Tuning a nanobody against ribonuclease VapC

The target is ribonuclease VapC from Synechococcales: MSLPLALDTNVLVRLLTNDDPEQAERAAHLIDGSSACFVPITVTLELEWVLRGAYRLSPEVVIRAFEGLMAIPQVHLEHDDQVLNALEWHRHGLDFADSLHLARSEGCRALISFDRSLARCAAGLGLTPAVEEP

The starting nanobody, numbered sequentially rather than by an antibody scheme: QVQLVESGGGLVQAGGSLRLSCAASGSISNIFRMGWYRQAPGKQRELVAVIIAGTQTIYADSVEGRSTISSDNAKNTVYLQLSSLKPEDTAVYYCNALVFGSSGERPLYNYWGQGTQVTVSS

Co-folded model of the target and the binder:
Amino acid sequence: MSLPLALDTNVLVRLLTNDDPEQAERAAHLIDGSSACFVPITVTLELEWVLRGAYRLSPEVVIRAFEGLMAIPQVHLEHDDQVLNALEWHRHGLDFADSLHLARSEGCRALISFDRSLARCAAGLGLTPAVEEP
Amino acid sequence: QVQLVESGGGLVQAGGSLRLSCAASGSISNIFRMGWYRQAPGKQRELVAVIIAGTQTIYADSVEGRSTISSDNAKNTVYLQLSSLKPEDTAVYYCNALVFGSSGERPLYNYWGQGTQVTVSS
Repeated sequence: MSLPLALDTNVLVRLLTNDDPEQAERAAHLIDGSSACFVPITVTLELEWVLRGAYRLSPEVVIRAFEGLMAIPQVHLEHDDQVLNALEWHRHGLDFADSLHLARSEGCRALISFDRSLARCAAGLGLTPAVEEP
Repeated sequence: QVQLVESGGGLVQAGGSLRLSCAASGSISNIFRMGWYRQAPGKQRELVAVIIAGTQTIYADSVEGRSTISSDNAKNTVYLQLSSLKPEDTAVYYCNALVFGSSGERPLYNYWGQGTQVTVSS
């Protein structure tokens, strides 16, 4: 088994938006021809930010993009179970970055934050670990 | 297999309008995006408009305010309405679709149509 190829944010952006059709075609061809592609968790975080900020995509469309990527058999997102949780919490109104931070805090006593809105929303959804101020 | 069939191209006078259509068929259970691109002689293919998830649109600056992309999801068809056409809009217009495969031979389909010529006379 060969080592996987890591995919950078811009590769995924080109594929999903096709704003540069030549690069998008190369990205699709690469993924279809590969045995394994890996998406680092930092790329997952950046991808949402770019799609929302630069492309003005709604949470629903962004979630659908991630679901599509995760359904590709050779594409593996780092900590995909935690990404799935973060996507679900995002669907319920939490900011994606906050959701991912909380998902990655699994096993911690608490996520410490000054963001009272985050703490309130996380508590309302019954999420763990608790979000607490210092 | 996904097939994209463009129609609606032709010769039009400057200031006029055209409506382009692109119908998708085949293994199309999960179309993520469809869009329109154009290529003028001697130039690179460029974005005109894309509709993502049947709901959200992105337009190139060159056609903003003069174009509208829309979809008929029941027919898996997207339309590009072009108005206030200029000779600079003369190009071959291509349809593109990204389809996430739900089953079958390939998990990812990035397809291009054959193109339809739009010629704007002065």

All structures and binding outcomes here are computed, and none has been measured.

The first candidate, L108R, replaces a leucine in the binder's CDR3 loop that rests against the target's Leu15, Ala28 and Ile31. L108R is predicted to be a wash, so the parent sequence, the best design so far, stands. The arginine finds no lasting partner, which suggests that the leucine's packing is dispensable.

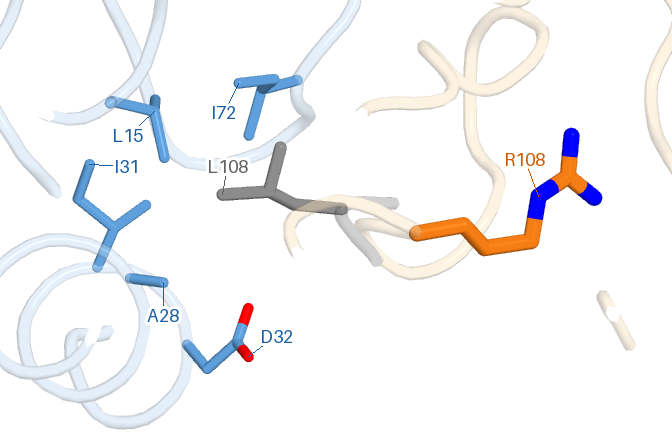
L108R, with the old side chain gray, the new one orange, and target residues including Leu15, Ala28 and Ile31 blue. Only one of the repeated predictions is pictured each time, with dashes for its possible hydrogen bonds; some don't hold up in repeat predictions, and the text doesn't count them.

N30E changes a CDR1 asparagine that hydrogen-bonds to the target's Arg64. Once it is introduced, the modelled interaction persists essentially unaltered. Despite its opposite charge, the glutamate forms no stable pair with Arg64, and the lost bond seems to matter little.

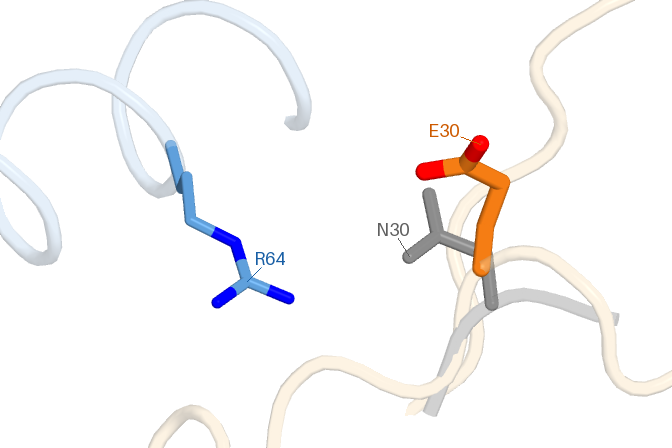
N30E beside the target's Arg64.

I58T replaces a CDR2 isoleucine lying against the target's Tyr55. By the model's reckoning, this candidate is a weaker binder than the parent sequence. Threonine loses the contact, probably because it offers the aromatic ring too little nonpolar surface.

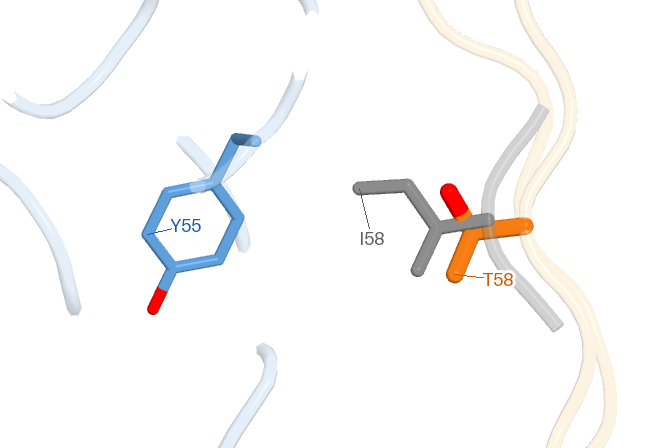
I58T beside the target's Tyr55.

P107Q swaps out a CDR3 proline that touches the target's Ile72 and Pro73. Its computed binding is weaker than that of the parent sequence. Glutamine touches the same residues, so the contacts do not explain the drop.

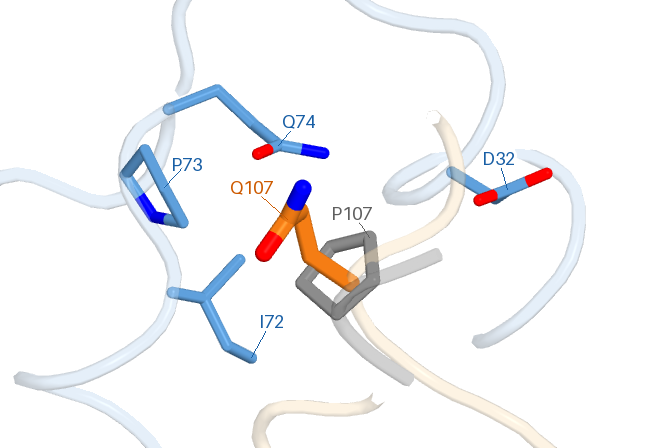
P107Q with the target's Asp32, Ile72, Pro73 and Gln74.

F32Y adds a hydroxyl to a CDR1 ring nestled among the target's Leu16, Val61, Arg64 and Ala65. The predicted effect is a reduction in binding. Tyrosine keeps most of the packing and hydrogen-bonds to the backbone of Val61, but that may not repay the cost of taking a hydroxyl out of water.

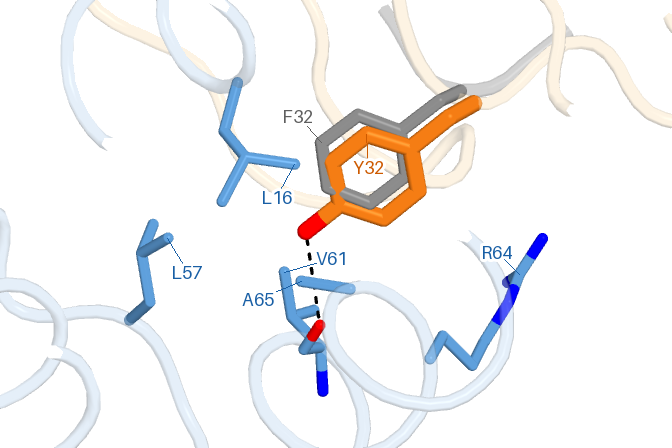
F32Y among the target's Leu16, Val61, Arg64 and Ala65.

Q56D alters a CDR2 glutamine that lies across the target's Leu57, Ser58 and Val61, hydrogen-bonding to the Arg56 and Ser58 backbones and the Ser58 side chain. In silico, it should raise affinity, and it joins the parent sequence. Aspartate retains the Ser58 bonds and the Val61 contact, while the binder's Leu47 and Ile58 now reach the target's Asp19 and Thr17, respectively. A short carboxylate may suit the serine's hydroxyl and backbone NH better than a flexible amide does.

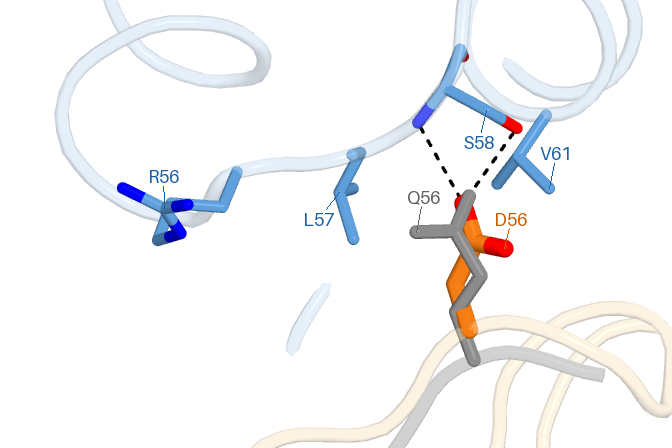
Q56D with the target's Arg56, Leu57, Ser58 and Val61.

F32K puts lysine in place of the ring that now meets the target's Leu16, Arg64 and Ala65. It is likely a major setback, and the model cannot place the binder with confidence. As with tyrosine, a polar group seems unwelcome on this largely nonpolar patch, and a charge much more so.

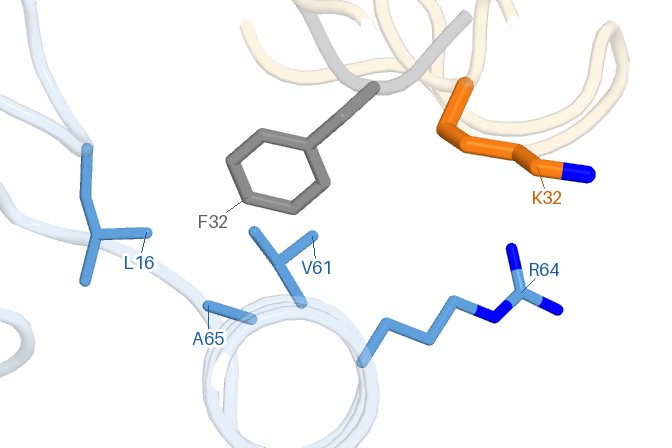
F32K with the target's Leu16, Val61, Arg64 and Ala65.

I58Q/G104F/L108V spans CDR2 and CDR3. In the parent sequence, Ile58 touches the target's Thr17 and Tyr55, Gly104 has no regular partner, and Leu108 meets the target's Leu15, Ala28 and Ile72. Once these replacements are introduced, the predicted interaction weakens. Gln58 trades packing for a hydrogen bond to the Tyr55 backbone, Phe104 engages nothing consistently, and Val108 only grazes the target's Asp32. The lost packing at 58 echoes I58T, though no one replacement can be blamed.

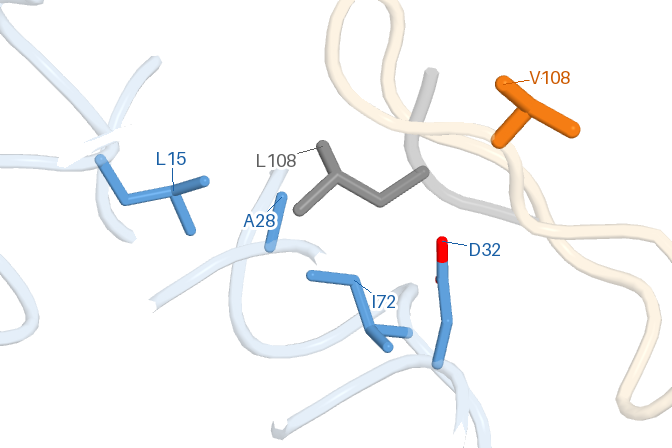
L108V with the target's Leu15, Ala28, Asp32 and Ile72.

R33Q replaces a CDR1 arginine that hydrogen-bonds to the target backbone at Leu15 and Leu16 and leans on Thr17 and Asn18. By the model's reckoning, this candidate is a stronger binder, and it becomes the parent sequence. Glutamine bonds to the backbone of Leu16 and Thr17, and the binder's Asn110 gains a hydrogen bond to the target's Asn18. A neutral amide plausibly satisfies this backbone without the cost of burying a charge.

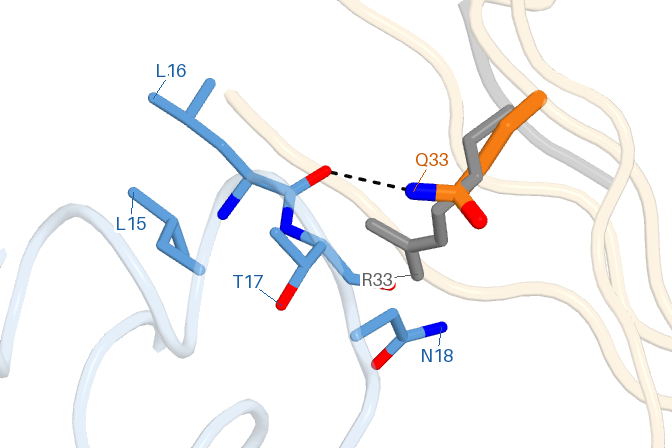
R33Q with the target's Leu15, Leu16, Thr17 and Asn18.

P107L changes the CDR3 proline, which now sits against the target's Asp32 and Ile72. Computed binding is on par with that of the parent sequence, which stays. Leucine covers the target's Ile72 and Pro73, apparently an even exchange.

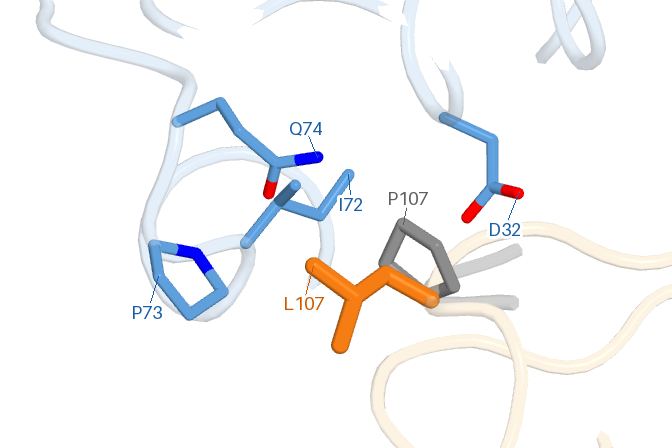
P107L with the target's Asp32, Ile72, Pro73 and Gln74.

F32V/L108F/N110E replaces the ring on the target's Arg64 and Ala65, the leucine on its Leu15 and Ile72, and the asparagine bonded to its Asn18. The predicted effect on binding is a large reduction. No reliable complex emerges, so there are no new contacts to read. Losing Phe32 is a reasonable suspect given the earlier results, but the other replacements may contribute.

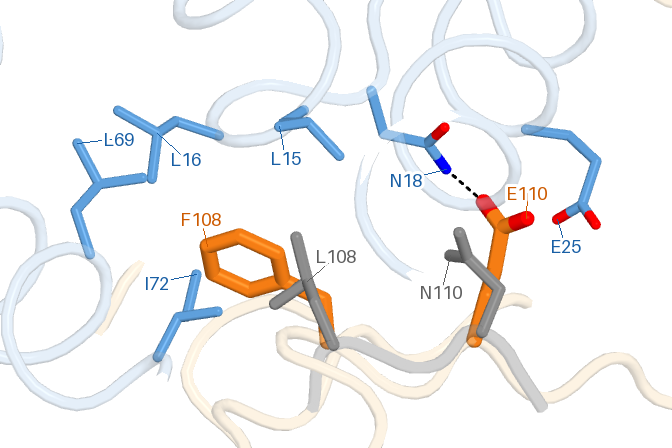
L108F/N110E with target residues including Leu15, Asn18, Glu25 and Ile72.

T55I replaces a CDR2 threonine that just brushes the target's Val61. In silico, it should not appreciably alter affinity, and it is not kept. Isoleucine settles against the target's Glu60 and Val61, a reminder that added contact need not improve a design.

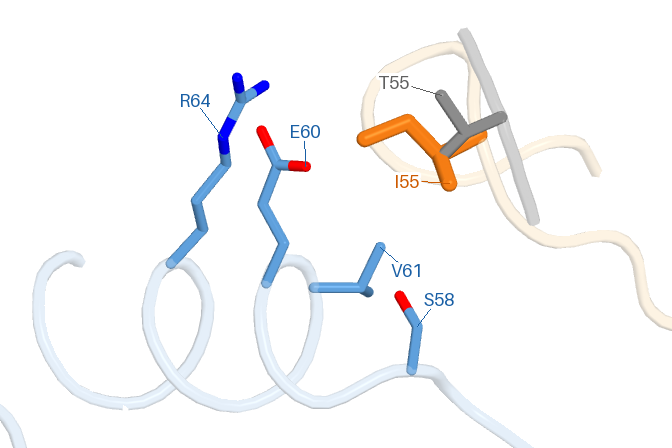
T55I with the target's Ser58, Glu60, Val61 and Arg64.

I58F puts an aromatic ring where isoleucine now touches the target's Thr17, Tyr55 and Leu57. The prediction is that I58F is a setback. Phenylalanine keeps Thr17 and Tyr55 but exchanges Leu57 for the target's Asp19. Since threonine also fares worse, this site probably favors isoleucine's shape as well as its nonpolar character.

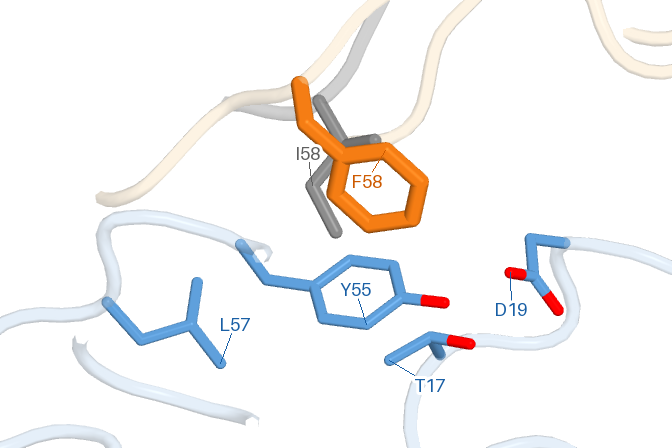
I58F with the target's Thr17, Asp19, Tyr55 and Leu57.

S102T adds a methyl group to a CDR3 serine with no persistent hold on the target. With it in place, the modelled interaction is much the same, and the parent sequence stands. Threonine is equally unengaged, presumably too far away to matter.

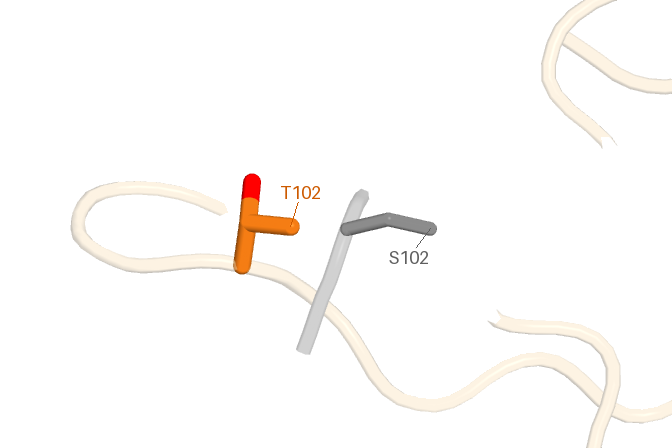
S102T, with no target residue near enough to draw.

I52L/D56F/L108D changes a CDR2 isoleucine on the target's Leu57 and Val61, the aspartate bonded to its Ser58, and the leucine on its Leu15 and Ile72. By the model's reckoning, this candidate is a far weaker binder than the parent sequence. Its placement on the target is uncertain. Phenylalanine cannot make aspartate's side-chain hydrogen bonds, which may be part of the trouble, but the effects cannot be separated.

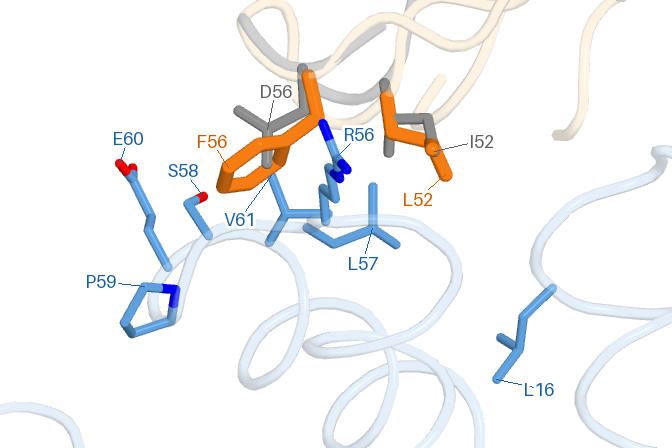
I52L/D56F laid onto the parent sequence's pose, with target residues including Leu57, Ser58 and Val61.

L98W/P107S/L108R lies entirely in CDR3. Beforehand, Leu98 only skims the target's Leu15 and Leu16, Pro107 rests on its Asp32 and Ile72, and Leu108 on its Leu15 and Ile72. Predicted binding is stronger than that of the parent sequence, and all three replacements are kept.

Trp98 lies against the target's Leu16 and Asn18. Ser107 hydrogen-bonds to the target's Ala28 backbone and, through both side chain and backbone, to its Asp32, while touching its Ile31 and Ile72. Arg108 runs along the target's Ala24 and Ala28, hydrogen-bonds to Asn18 and forms a salt bridge with Glu25. The binder's Gln33 and Asn110 give up their bonds to Leu16 and Asn18, respectively. L108R alone makes no clear difference in the starting nanobody, so its new contacts may depend on the other changes, and the credit belongs to the group.

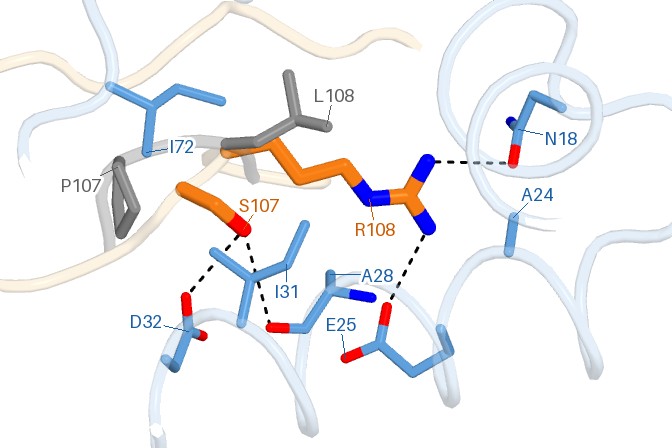
P107S/L108R with target residues including Asn18, Glu25, Ala28 and Asp32.

The best design overall is Q56D/R33Q/L98W/P107S/L108R, which has a confidently modelled interface and is predicted to bind far better than the start: QVQLVESGGGLVQAGGSLRLSCAASGSISNIFQMGWYRQAPGKQRELVAVIIAGTDTIYADSVEGRSTISSDNAKNTVYLQLSSLKPEDTAVYYCNAWVFGSSGERSRYNYWGQGTQVTVSS

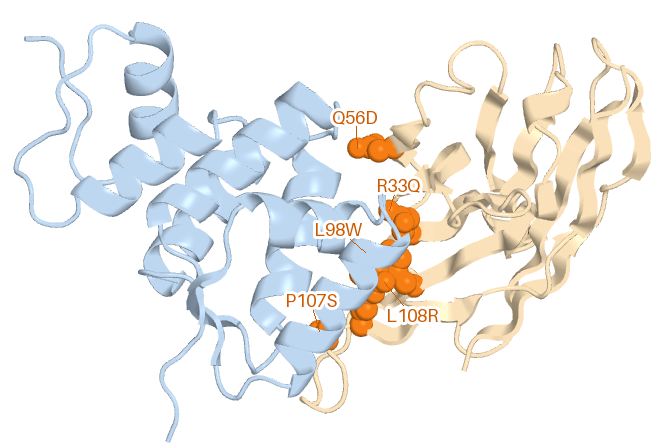
The final complex, with the target pale blue, the binder pale orange and the changed side chains as orange spheres.

For this target, the predictions favor a binder with closely fitted nonpolar anchors: phenylalanine at 32 against the target's Arg64 and Ala65, and isoleucine at 58 against its Thr17, Tyr55 and Leu57. Beside them they favor compact hydrogen-bonding side chains, aspartate at 56 for the target's Ser58 and glutamine at 33 for its backbone around Thr17. In CDR3 they favor Trp98, Ser107 and Arg108 as a set, combining packing with polar partners for the target's Glu25 and Asp32. The binder's Tyr37 and Asn96 bond to the target's Asn18, and Phe100 adds packing, though none of these is varied.

The predictions argue against a hydroxyl or positive charge at binder position 32, a small polar or bulky aromatic residue at 58, and glutamine at 107. They show little to gain from the replacements tried at 30, 55 and 102.